Client: A tyrosine on one of the target's helices sits in this binding site. The target is a chemoreceptor zinc-binding domain-containing protein, and the binder is a nanobody.

Target sequence: MGLDVSHDAFNGAYSAFNRFRWFVLKSIGGSYPPHGNKELNEGYWYFGDGYSPETHKGLTEFLKHSDCDGEISPEMCKIVADELEEIMPQIEKLAETEESYGHIKGNGGYVEVTKRFIEGCRLAHERNEPLEFL

Starting binder: EVQLVESGGRLVRTGGSLRLSCAASGDTFSIKLIGWFRQAPGKEREVVAEIYVLRGKTWHADFVKGRFTISRDNAKNTVYLQMNSLKPEDTAVYYCAALTRDSPTGDFDHWGQGTQVTVSS

Predicted structure:
Amino acid sequence: MGLDVSHDAFNGAYSAFNRFRWFVLKSIGGSYPPHGNKELNEGYWYFGDGYSPETHKGLTEFLKHSDCDGEISPEMCKIVADELEEIMPQIEKLAETEESYGHIKGNGGYVEVTKRFIEGCRLAHERNEPLEFL
Amino acid sequence: EVQLVESGGRLVRTGGSLRLSCAASGDTFSIKLIGWFRQAPGKEREVVAEIYVLRGKTWHADFVKGRFTISRDNAKNTVYLQMNSLKPEDTAVYYCAALTRDSPTGDFDHWGQGTQVTVSS
Repeated sequence: MGLDVSHDAFNGAYSAFNRFRWFVLKSIGGSYPPHGNKELNEGYWYFGDGYSPETHKGLTEFLKHSDCDGEISPEMCKIVADELEEIMPQIEKLAETEESYGHIKGNGGYVEVTKRFIEGCRLAHERNEPLEFL
Repeated sequence: EVQLVESGGRLVRTGGSLRLSCAASGDTFSIKLIGWFRQAPGKEREVVAEIYVLRGKTWHADFVKGRFTISRDNAKNTVYLQMNSLKPEDTAVYYCAALTRDSPTGDFDHWGQGTQVTVSS
């Protein structure tokens, strides 16, 4: 099976979730600079102006999380959802020019995929359940 | 730089089996994911299966579920696609691709040359 995030938050190839995270980071002016670390989940990124791990713990969790296993606590799910919702205007703006393809396109594009992930996080929080990456 | 070379494509009969190989070389430390794709004449290229190189977790598209299995050889920087119960609609050029940690698009950034699989009646 591929990546199947619980609460109907995401379903697709692992590379589609990787692309989704890349898109979200880019929407807020961030980047993934080349670093010398080649191990999984040791990727490093720069937030854009106005964002930092201290001010945006939810986006930090979303961007650092494994594409293929683990979970996000129900408490953190609320924070992730709130922060993704906060940046939805930036996501909508980038989606005007950034083409979607593959499973992102098949799931309705970047805006719809983001909304679905937010909704899954909110449901996990409401039910006091972790969001599971399976 | 990462280089990928596919091998093993050939003509097989319906119901037959085939194993494709993808040999990775160069800066293989940078590879996060290896995927198999296929493209039939006049159709868009489509993802068949993916594997996380370090963790070994795998994903398979629904249209090959139960018939195809992606795997890797820990010792050889080689990823395989075992293809069973082959059908004529599996006829395509099969491509191996790598997604590196510093991909500029967040998607597969290195591609092999392709290997032809043909499934006859």

Consultant: That is target Tyr14, numbering each chain sequentially rather than by an antibody scheme. The binder's CDR1 and CDR2 loops gather around it, while CDR3 follows target Ser15, Asn18, Arg19 and Trp22. None of these binders has been made or tested, so structures and outcomes alike are predictions. Each mutant is compared with the parent, the best design so far.

Client: What is the impact of G106T on binding strength?

Consultant: Predicted binding strength decreases. In CDR3, Gly106 hydrogen-bonds through its backbone to target Asn18, whereas the mutant has no reliable bound arrangement. A branched side chain may fit poorly so near the helix.

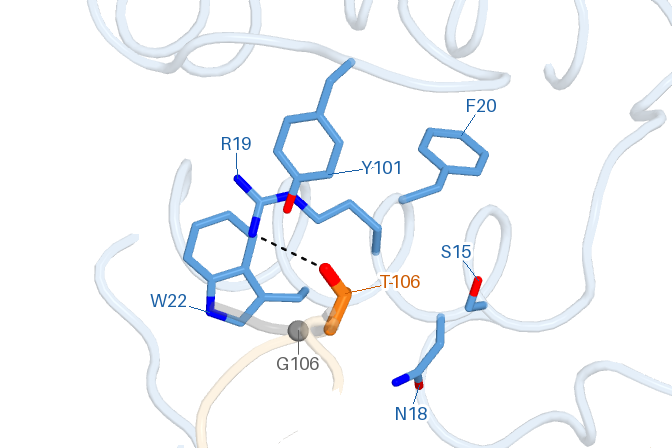
G106T near target Asn18, Arg19 and Trp22, with the old residue gray, the new one orange and target residues blue. Dashes in these pictures mark polar contacts in a single prediction; some don't hold up in repeat predictions, and the text doesn't count them.

Client: Summarise the binding consequence of R55I.

Consultant: Essentially unaltered binding is predicted. Arg55 in CDR2 forms a salt bridge with target Asp69, while isoleucine merely grazes target Cys68. The bridge apparently adds little, and the parent stays.

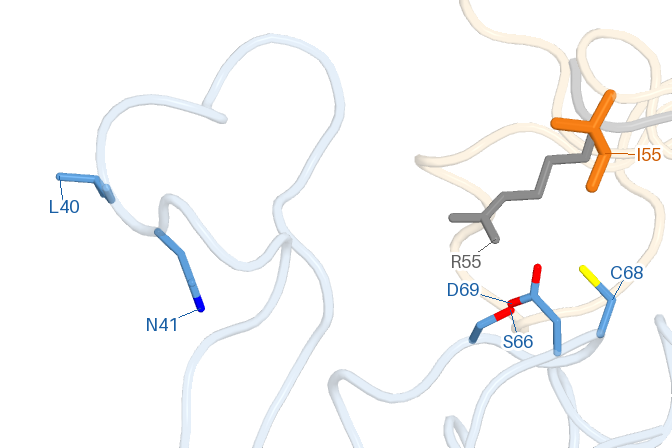
R55I beside target Ser66, Cys68 and Asp69.

Client: How does P104A look?

Consultant: Unremarkable, with modelled binding about the same. This CDR3 residue bonds to target Trp22 through its backbone, which alanine can also do. Binder Asp102 gains contact with target His35, without evident benefit.

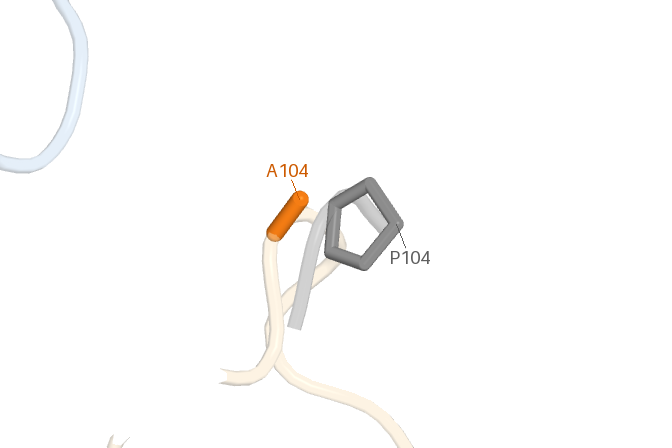
P104A, with no target residue close enough to be drawn.

Client: What do K32P, Y52N and T105D do together?

Consultant: Computed binding strength decreases. In the parent, CDR1's Lys32 bonds to target Asn18 and Asp67, CDR2's Tyr52 lies against target Tyr14, Asp67 and Cys68, and the backbone of CDR3's Thr105 bonds to target Arg19. The mutant cannot be placed with confidence, and no single change can be blamed.

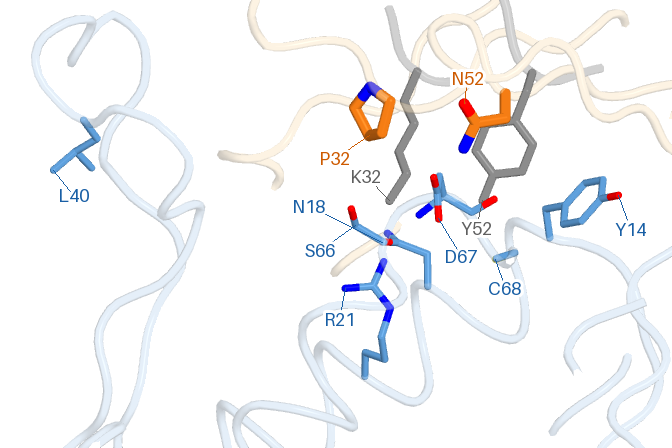
Y52N and K32P among target Tyr14, Asn18, Asp67 and Cys68.

Client: What is the consequence of R101K?

Consultant: Binding is expected to stay much the same. Arg101 in CDR3 only brushes target Leu40 and Asn41, and lysine makes no lasting contact, so there seems little to lose.

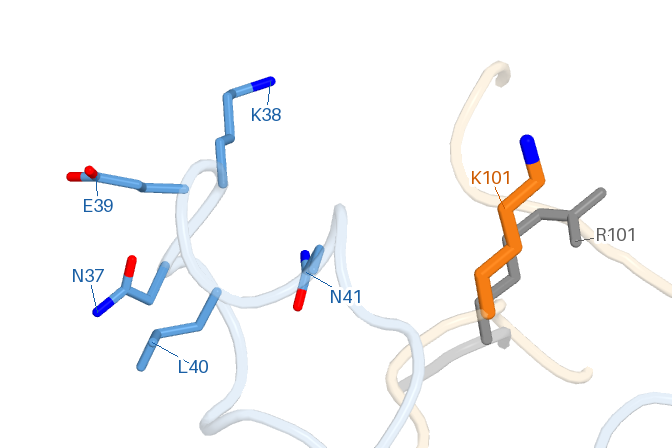
R101K near target Lys38, Leu40 and Asn41.

Client: How does R101Y look?

Consultant: Promising: predicted binding improves. Tyrosine rests against target Gly36, Lys38 and Asn41, and binder Arg55 gains a hydrogen bond to target Ser66. A broad ring probably suits this target loop better than a flexible, positive chain. This mutant becomes the parent.

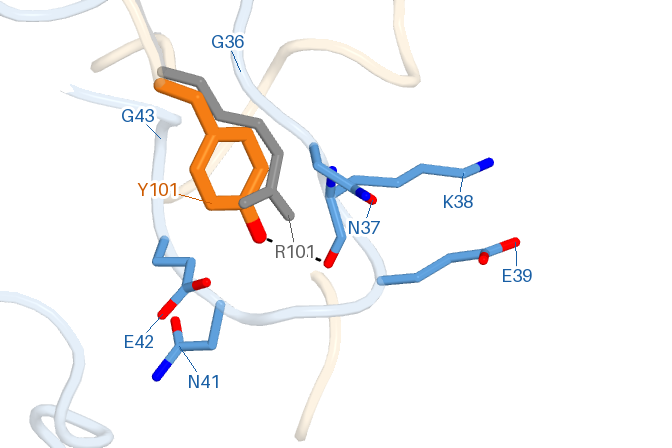
R101Y beside target Gly36, Lys38 and Asn41.

Client: Identify the impact of L33I.

Consultant: Predicted binding strength increases greatly, and the change is carried forward. Both side chains at this CDR1 position touch target Tyr14 and Ser15, so the contacts do not explain the size of the gain, though isoleucine's earlier branching may fit better. CDR2 also adjusts: Thr58 trades its backbone bond to target Tyr14 for one to target Gly2, Arg55 releases target Ser66, and Lys57 stops leaning on target Cys68.

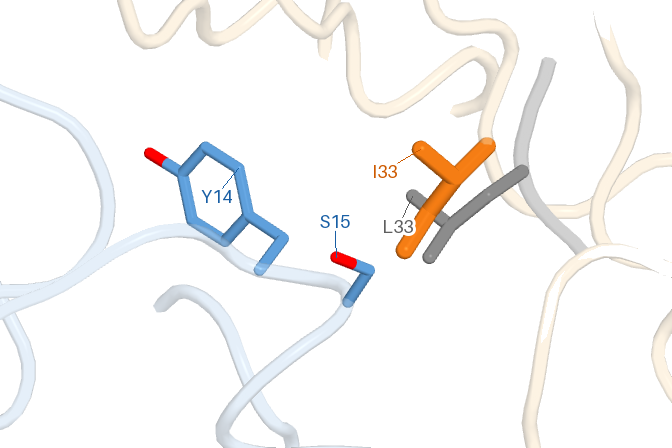
L33I beside target Tyr14 and Ser15.

Client: Summarise the consequence of W59E.

Consultant: Sharply reduced binding is predicted. Trp59 in CDR2 covers target Met1, Gly2 and Ala13. Glutamate stays in contact and hydrogen-bonds to the backbone of target Gly2, Leu3 and Tyr14, while neighbouring contacts shift. Those bonds presumably cannot repay losing a large ring and drawing a charge out of water.

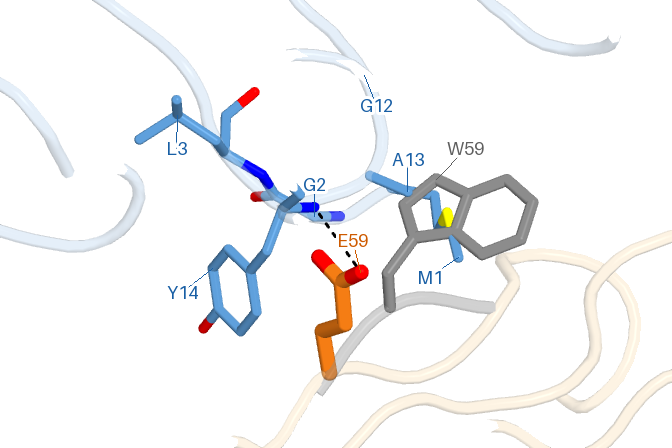
W59E near target Met1, Gly2, Ala13 and Tyr14.

Client: How does the combination Y52M, L99F and G106Y look?

Consultant: Poor; modelled binding deteriorates severely. Met52 keeps target Tyr14 but loses Asp67 and Cys68. In CDR3, Phe99 meets target Ser15 and Asn18 as leucine does. Tyr106 reaches target Asn18, Trp22 and Tyr32, but the backbone bonds from binder positions 104 and 106 disappear. Either region's losses could be responsible.

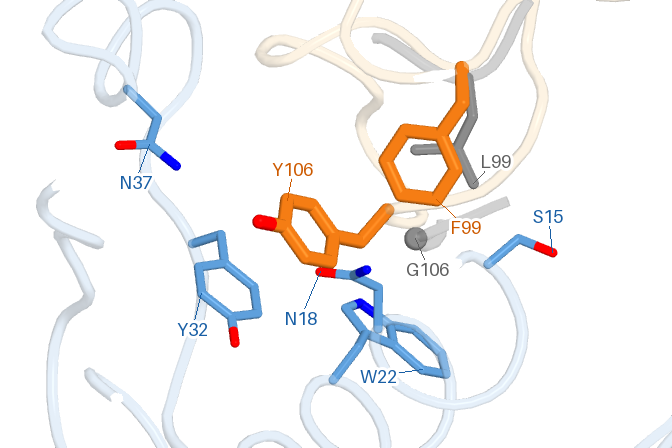
G106Y and L99F near target Ser15, Asn18, Trp22 and Tyr32.

Client: What is the impact of Y52L, K57R and T105I together?

Consultant: Computed binding strength increases greatly. Leu52 lacks tyrosine's hydrogen bond to target Asp67 but still nestles against target Tyr14, Asp67 and Cys68. Arg57 in CDR2 keeps lysine's contact with target Tyr14 and its bond to the target Cys68 backbone, and now also lies against that cysteine. Ile105 retains the backbone bond to target Arg19, and binder Trp59 gains contact with target Tyr14. Closer packing around that tyrosine may be the reason, though no change can be credited alone. All three enter the parent.

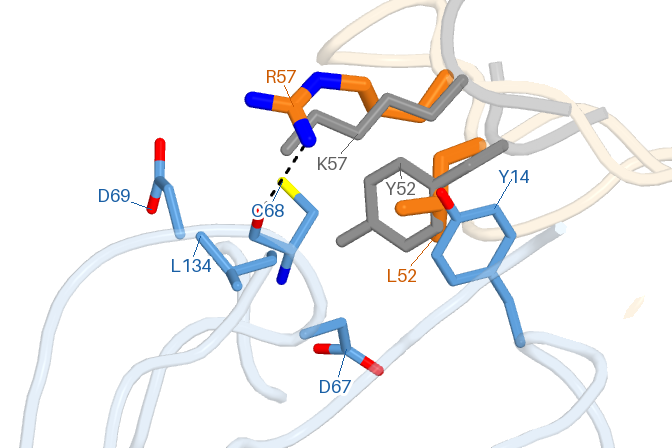
K57R and Y52L beside target Tyr14, Asp67 and Cys68.

Client: What is the binding consequence of E50F?

Consultant: Greatly reduced binding is expected. Glu50 in CDR2 hydrogen-bonds to the backbone of target Tyr14 and Ser15, and to the serine's side chain. Phenylalanine cannot make those bonds, which probably explains why no convincing complex emerges.

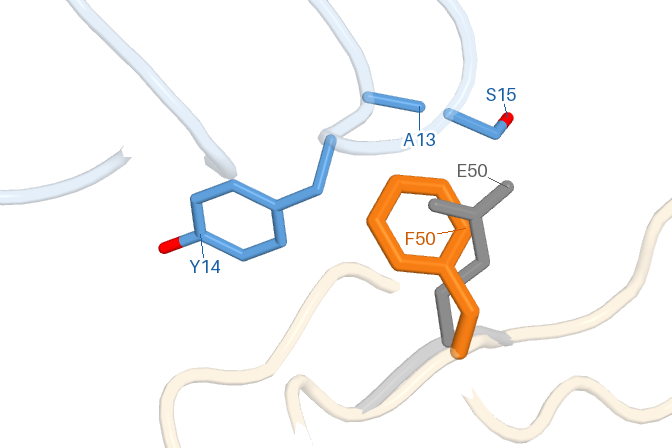
E50F laid onto the parent's pose, near target Ala13, Tyr14 and Ser15.

Client: How does T58L look?

Consultant: Unremarkable, with predicted binding roughly unchanged. In this parent, Thr58 only skims target Met1, Gly2 and Tyr14. Leucine forms a backbone-to-backbone bond with target Gly2, which needs no particular side chain. Threonine stays.

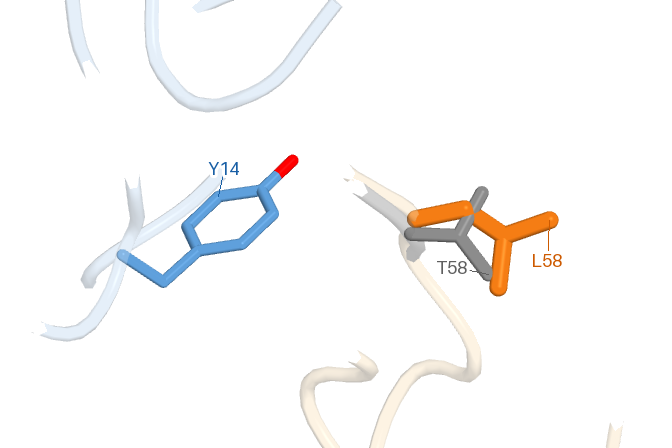
T58L beside target Tyr14.

Client: Identify the impact of L54N.

Consultant: Modelled binding strength is essentially unaffected. Neither residue at this CDR2 position holds steady contact with the target. Binder Asp102 simply moves its hydrogen bond from the backbone of target Gly36 to that of His35. Leucine stays.

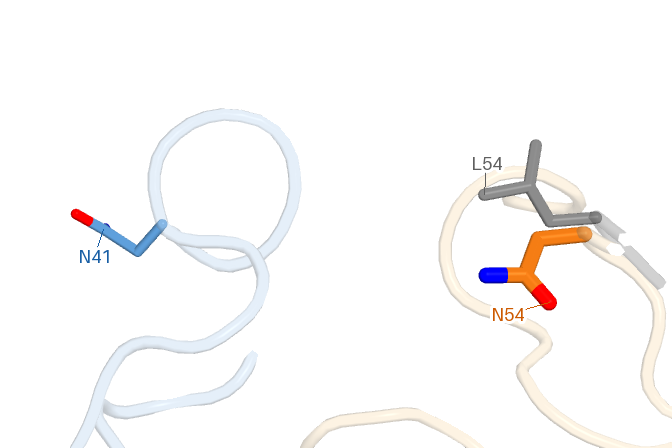
L54N near target Asn41.

Client: Summarise the consequence of F108S.

Consultant: Much weaker binding is predicted. Phe108 in CDR3 presses against target Ser15, and the small serine loses that contact. Binder Lys32 and Gly106 also lose their bonds to target Asn18, suggesting that the ring helps hold the loops in position.

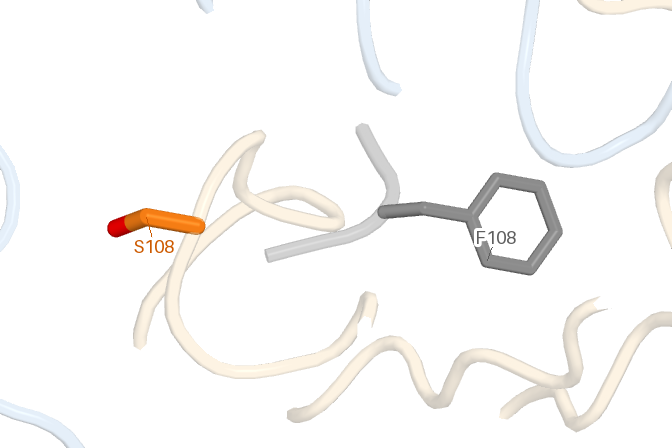
F108S with the parent laid onto the new pose and no target residue close enough to be drawn.

Client: How does L52E look?

Consultant: Poor; computed binding deteriorates sharply. Glutamate keeps leucine's contacts with target Tyr14 and Cys68 but loses Asp67. A negative charge is probably unwelcome in a packed spot beside that aspartate.

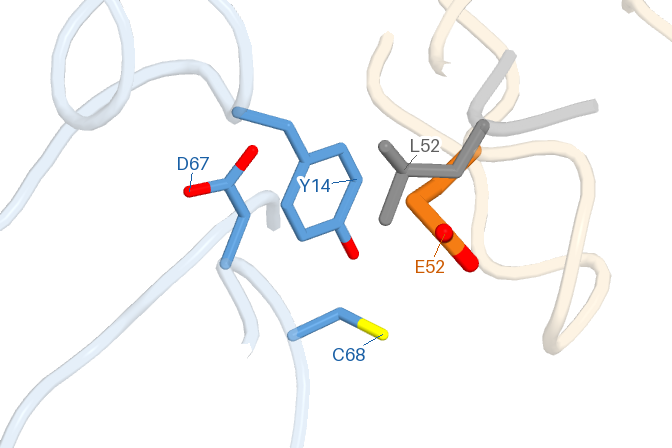
L52E among target Tyr14, Asp67 and Cys68.

Client: Which design is best overall?

Consultant: The one carrying L33I, Y52L, K57R, R101Y and T105I. It is predicted to bind far better than the start, with a confidently modelled interface.

Final binder: EVQLVESGGRLVRTGGSLRLSCAASGDTFSIKIIGWFRQAPGKEREVVAEILVLRGRTWHADFVKGRFTISRDNAKNTVYLQMNSLKPEDTAVYYCAALTYDSPIGDFDHWGQGTQVTVSS

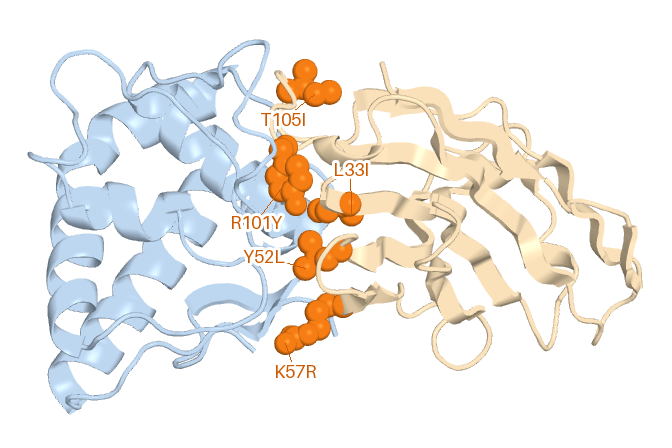
The final complex, with the target pale blue, the binder pale orange and side chains that differ from the start as orange spheres.

Client: What does this target want from a binder?

Consultant: The predictions favor close packing around target Tyr14 and Ser15, with isoleucine at binder position 33, large rings at 59 and 108, and Glu50 accepting hydrogen bonds. Beside target Asp67 and Cys68, they favor an uncharged Leu52 with Arg57, a pairing assessed only alongside Ile105. Along the helix, the binder's backbone at 104 to 106 does the bonding, with glycine preferred at 106, while Lys32 bridges target Asn18 and Asp67. At binder position 101, tyrosine is favored over arginine or lysine.

Binder positions 54, 55, 58 and 104 tolerate the changes tried. The predictions argue against glutamate at 52 or 59, a nonpolar ring at 50, added bulk at 106 and a small polar residue at 108.